The target was large ribosomal subunit protein uL16.

Target sequence: MLMPKRVKYRKQHRGRTKGDAKGGALVMFGEYGLKALEPAWITAQQIEACRLAITRTLKKEGKLWIKIFPDKSYTKHPPETKLGKGKGNVEGWVAVVKPGKVMFEIGGVEEELAIKALEYAATKLPIKTKIVTRHHIGGEAV

Starting minibinder: EKSVKELAKELIDKVKQLKEAPPEEQEDVKSEIRSVALELILEIPKQMAKNQKDKSKQTFLQIVERFIQLVPKAMQ

All structures and binding effects described here came from computation, and none was measured.

Computationally, the binder carrying K14Y and L42F bound far less favorably than the starting design, which remained the baseline. Binder Lys14, in helix 1, had made no steady contact with the target, whereas Leu42, in helix 2, had rested against Ala44, Gln45 and Glu48 of a target helix. The variant could not be placed reliably on the target. Crowding by the larger phenylalanine seemed the likelier cause, but the substitutions were not tested separately.

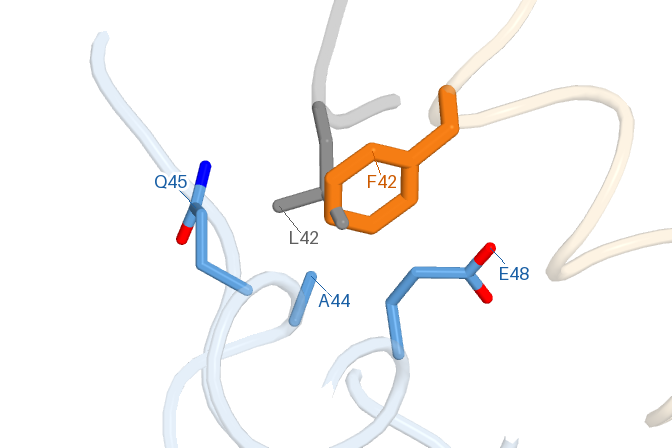
L42F beside target Ala44, Gln45 and Glu48, with the old side chain in gray, the new one in orange and target residues in blue. In every panel, a dashed line is a polar contact in that particular model; the description keeps to bonds found in a majority of the models.

The D28T and P72H variant's predicted affinity rose slightly above the baseline. In helix 2, binder Asp28 had formed a salt bridge with target Lys63 and a hydrogen bond to Trp65, and threonine only grazed those residues. In helix 3, binder His72 kept the proline's contact with target Phe69 and added a hydrogen bond to target Asp71. That bond may have offset the losses at position 28, though neither substitution could be credited alone. Both were carried forward.

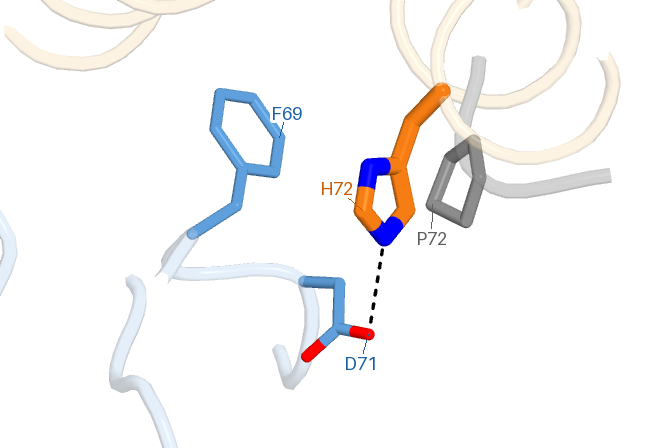
P72H with target Phe69 and Asp71.

In our computational screen, L38Q with Q69Y was predicted to weaken binding greatly, and the pair was dropped. Binder Leu38, in helix 2, had nestled among target Ala44, Ile47, Glu48 and Pro70, while binder Gln69, in helix 3, had leaned on target Trp93. No dependable model of the new complex emerged. A polar amide would plausibly suit the leucine's largely nonpolar site poorly, but the bulky tyrosine could also have contributed.

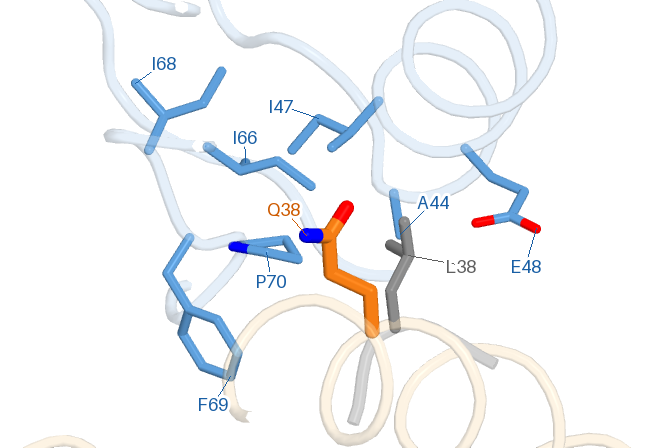
L38Q among target residues including Ala44, Ile47, Glu48 and Pro70.

The modelled effect of T28K with I41W on binding was strongly negative, so the baseline stood. Binder Thr28 had only brushed target Lys63 and Trp65, while binder Ile41, in helix 2, had lain against target Phe69 and Trp93. The variant's position on the target was uncertain. Tryptophan may have been too large for the space beside those rings, and the new lysine may have been repelled by target Lys63.

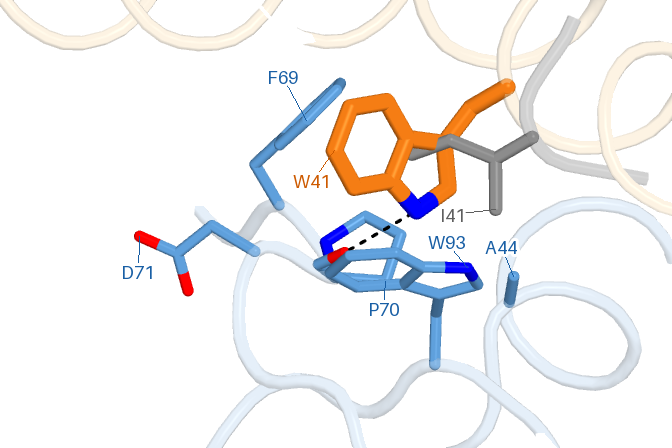
I41W with target Ala44, Phe69, Pro70, Asp71 and Trp93.

Under the T28E and P45L variant, interaction with the target was expected to be disfavored relative to the baseline. Binder Glu28 settled against target Trp65, and in helix 2, Leu45 met target Trp93 where proline had only skimmed Val90. Elsewhere, binder Glu32 gained a salt bridge with target Lys63, and binder Glu39 and Gln58 reached target Arg51 and Asn89, respectively. However, binder Gln69 came away from target Trp93, and binder His72 from target Phe69. Those losses in helix 3 may have outweighed the gains. Neither substitution was kept.

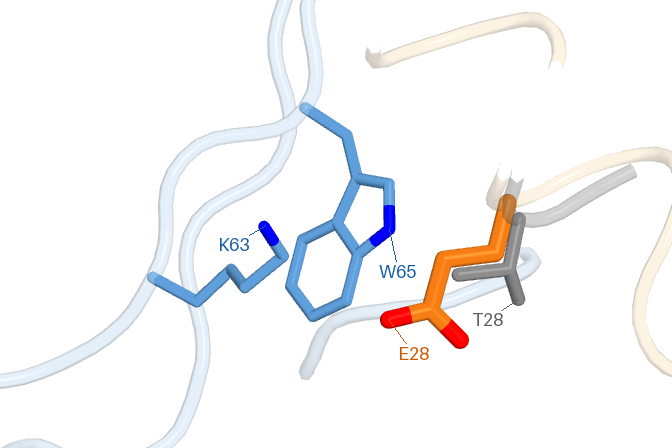
T28E near target Lys63 and Trp65, with the old binder laid onto the new pose.

Computationally, the binder carrying H72Y bound unfavorably compared with the baseline. Binder His72 had touched target Phe69 and hydrogen-bonded to Asp71, and the tyrosine variant gave no trustworthy arrangement to compare. Tyrosine can also donate a hydrogen bond, but its longer reach probably fitted this spot less well. Histidine stayed.

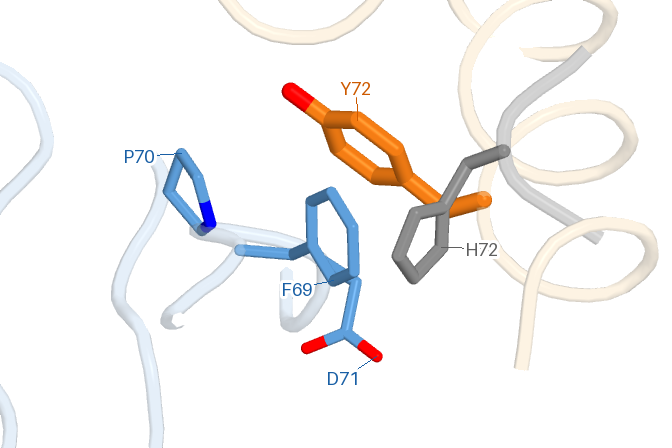
H72Y with target Phe69, Pro70 and Asp71.

The E65N variant's computed affinity stayed about level with the baseline. Binder Glu65, in helix 3, had made only glancing contact with target Val90 and Trp93, and asparagine still grazed Trp93. Removing the charge and shortening the side chain apparently cost little at so loose a contact. The substitution was not adopted.

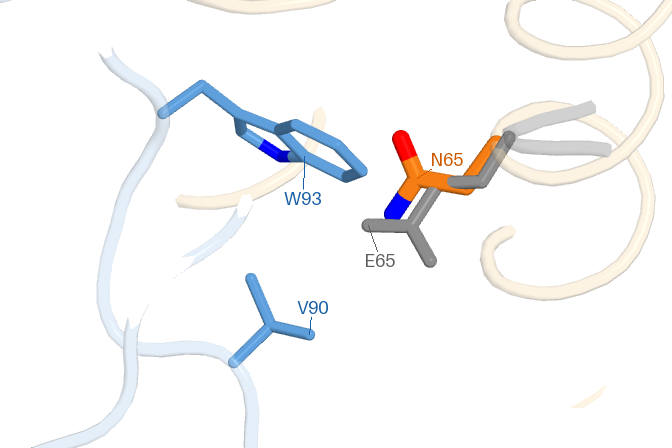
E65N near target Val90 and Trp93.

In our screen, A37I was predicted to weaken binding sharply. The methyl group of binder Ala37, in helix 2, had sat against target Phe69. With isoleucine there, no reliable binding mode was found, suggesting that a larger, branched side chain had no room beside the ring. The baseline was unchanged.

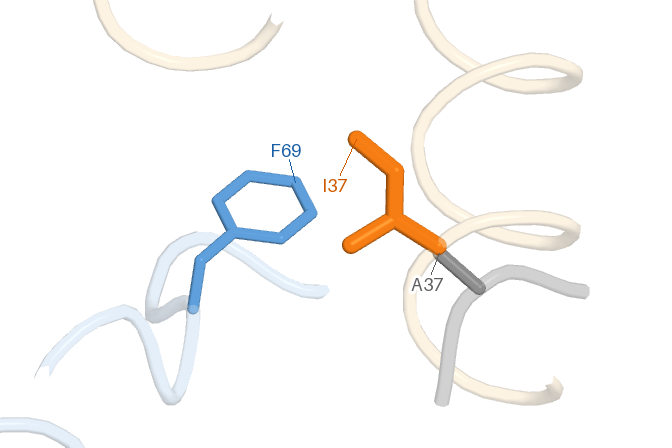
A37I beside target Phe69.

The computed effect of I41V on binding was positive. Binder Ile41 had contacted both target Phe69 and Trp93, and the shorter valine kept only Trp93. Farther along the interface, binder Thr28 gained a hydrogen bond to target Trp65. Trimming the side chain may have let helix 2 seat more comfortably, consistent with the poor result for the pair that included tryptophan here. This variant became the baseline.

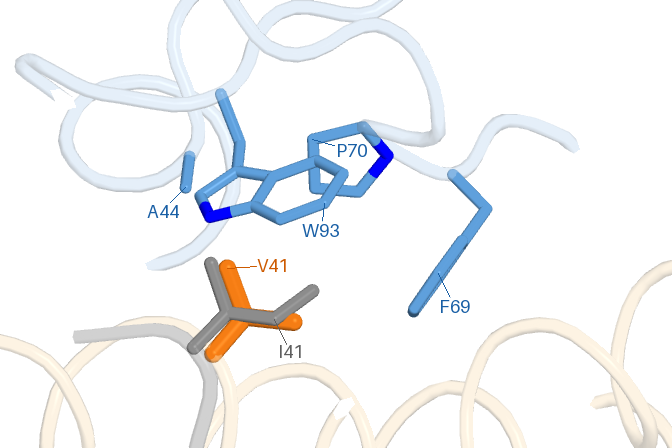
I41V with target Ala44, Phe69, Pro70 and Trp93.

Under the H72L variant, interaction with the target was predicted to be strongly disfavored, and histidine was retained. Binder His72 had still been touching target Phe69 and bonding to Asp71, whereas the leucine complex could not be modelled with confidence. Leucine offers no side-chain hydrogen bond to a carboxylate. Together with the tyrosine result, this suggested that both the polarity and the compact shape of histidine mattered.

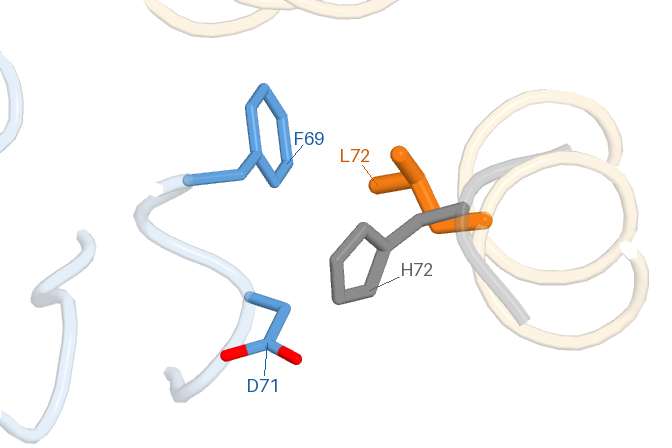
H72L with target Phe69 and Asp71.

Computationally, the binder carrying E65M and I68V bound comparably to the baseline. Binder Met65 skimmed target Trp93 just as glutamate had. Nearby in helix 3, binder Ile68 had pressed against target Phe69, and valine hardly reached it. The looser contact seemed tolerable, although opposing effects of the two substitutions could not be excluded. Neither was carried forward.

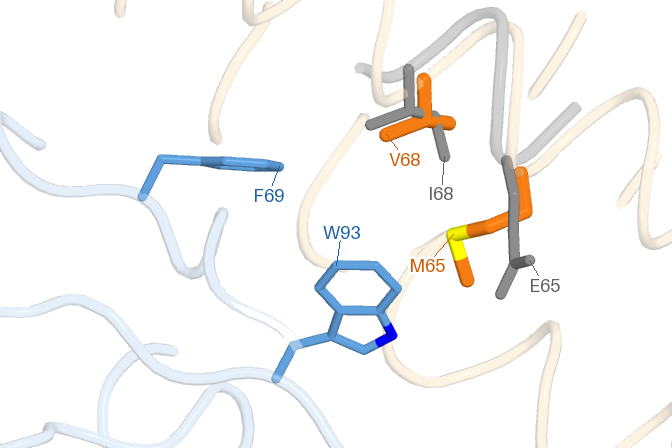
I68V and E65M with target Phe69 and Trp93.

The S35T variant's predicted affinity remained roughly that of the baseline. Binder Ser35, in helix 2, had lightly touched target Arg51 and Ile66, and threonine, with its extra methyl group, made firmer contact with Arg51. Binder Pro45 also met target Glu91, and binder Glu65 closed on target Val90 and Trp93, but the hydrogen bond from binder Thr28 to target Trp65 disappeared. The changes may have cancelled out, and the baseline kept serine.

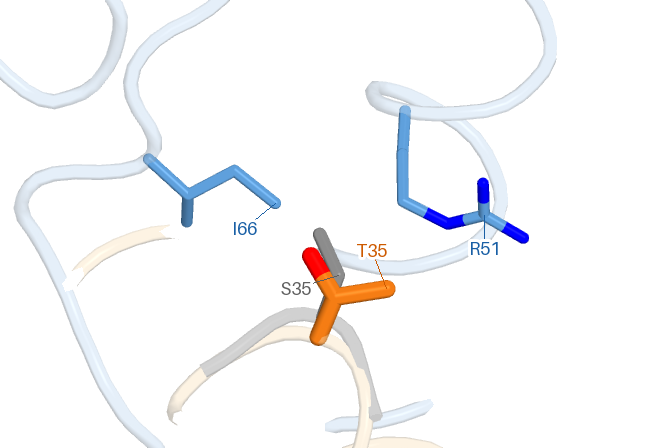
S35T near target Arg51 and Ile66.

In our computational screen, S35T combined with Q69M was predicted to strengthen binding. Binder Thr35 again lay against target Arg51. Binder Gln69 had by now been only grazing target Trp93, whereas methionine stretched across target Phe69, Asp71 and Trp93. Binder Glu65 also gained close contact and a hydrogen bond with that tryptophan. Since S35T alone had been neutral, the gain probably came from Q69M, by itself or in concert with threonine. Methionine's flexible, nonpolar side chain is well suited to aromatic surfaces. Both substitutions entered the baseline.

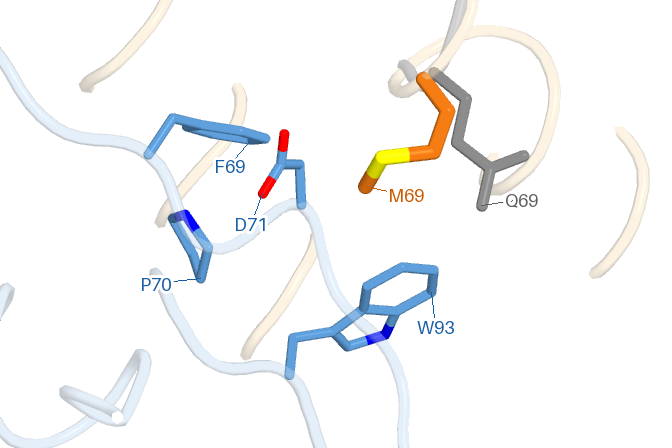
Q69M with target Phe69, Pro70, Asp71 and Trp93.

The modelled effect of A37G on binding was positive, and the substitution was kept. Binder Ala37 had rested on target Phe69, and glycine scarcely touched it. Reduced contact did not itself explain a gain, particularly as glycine tends to destabilize helices. Given the large predicted loss with isoleucine, however, a reasonable inference was that the target ring needed room here.

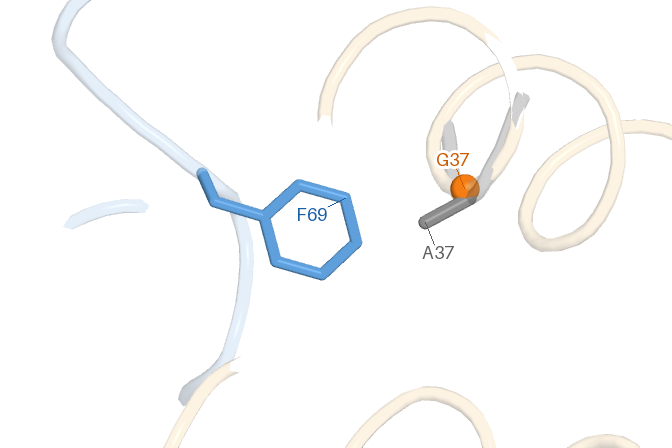
A37G beside target Phe69.

Under the E39L variant, interaction with the target was expected to be favored over the baseline. Binder Glu39, in helix 2, had only brushed target Arg51, and leucine made similarly faint contact with target Glu48 and Arg51. These contacts did not account for the improvement, though removing a negative charge near target Glu48 might have helped. The substitution was retained.

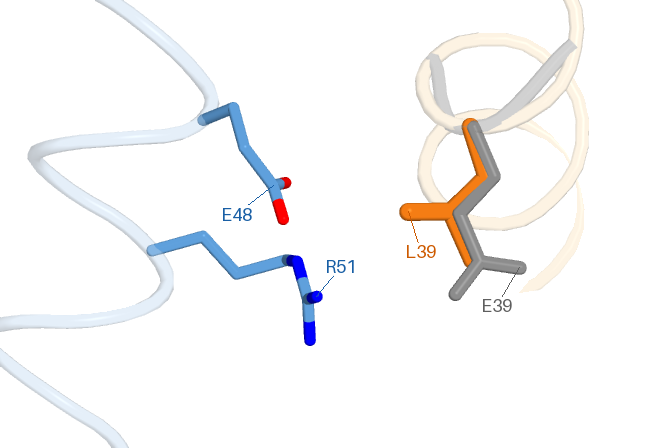
E39L near target Glu48 and Arg51.

This last variant was the best overall, carrying D28T, S35T, A37G, E39L, I41V, Q69M and P72H. It was predicted to bind far better than the starting design, and its interface was modelled with confidence.

Final minibinder: EKSVKELAKELIDKVKQLKEAPPEEQETVKSEIRTVGLLLVLEIPKQMAKNQKDKSKQTFLQIVERFIMLVHKAMQ

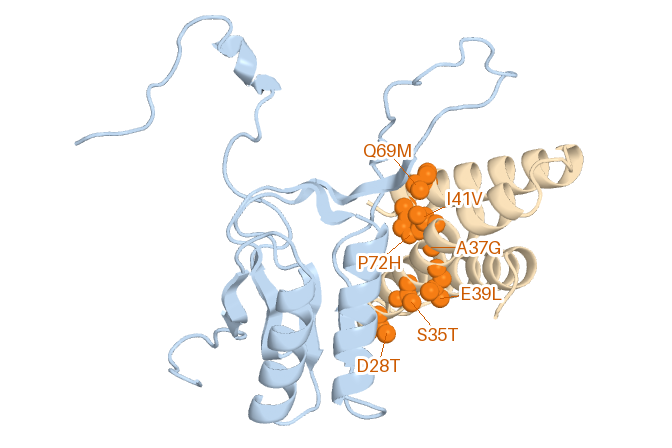
The whole final complex, with the target in pale blue, the binder in pale orange and side chains that differ from the start as orange spheres.

Taken together, the predictions favored a binder that covered target Phe69 and Trp93 without crowding them. On binder helix 2, that meant smaller residues, with glycine at 37 and valine at 41. On helix 3, it meant a flexible, nonpolar methionine at 69, supported by Ile68 and Glu65, both of which tolerated some change. Histidine was preferred to tyrosine or leucine at binder position 72, although in the final model it lay against target Phe69 while binder Gln76 supplied the hydrogen bond to target Asp71.

Along the rest of helix 2, the favored design kept Leu38 and Leu42 against the target helix bearing Ala44 and Glu48, with Thr35 on target Arg51 and leucine rather than glutamate at 39. Binder Thr28 hydrogen-bonded to target Trp65. Binder Ser31 and Arg34 bonded to the backbone of target Ile66, and binder Glu27 rested on target Phe29, though these three were never varied. The predictions argued most directly against added bulk at 37 and against leucine or tyrosine at 72. Less certainly, because they were tried only alongside other substitutions, large aromatics at 41 or 42, a polar residue at 38, a long charged residue at 28 and leucine at 45 were also disfavored.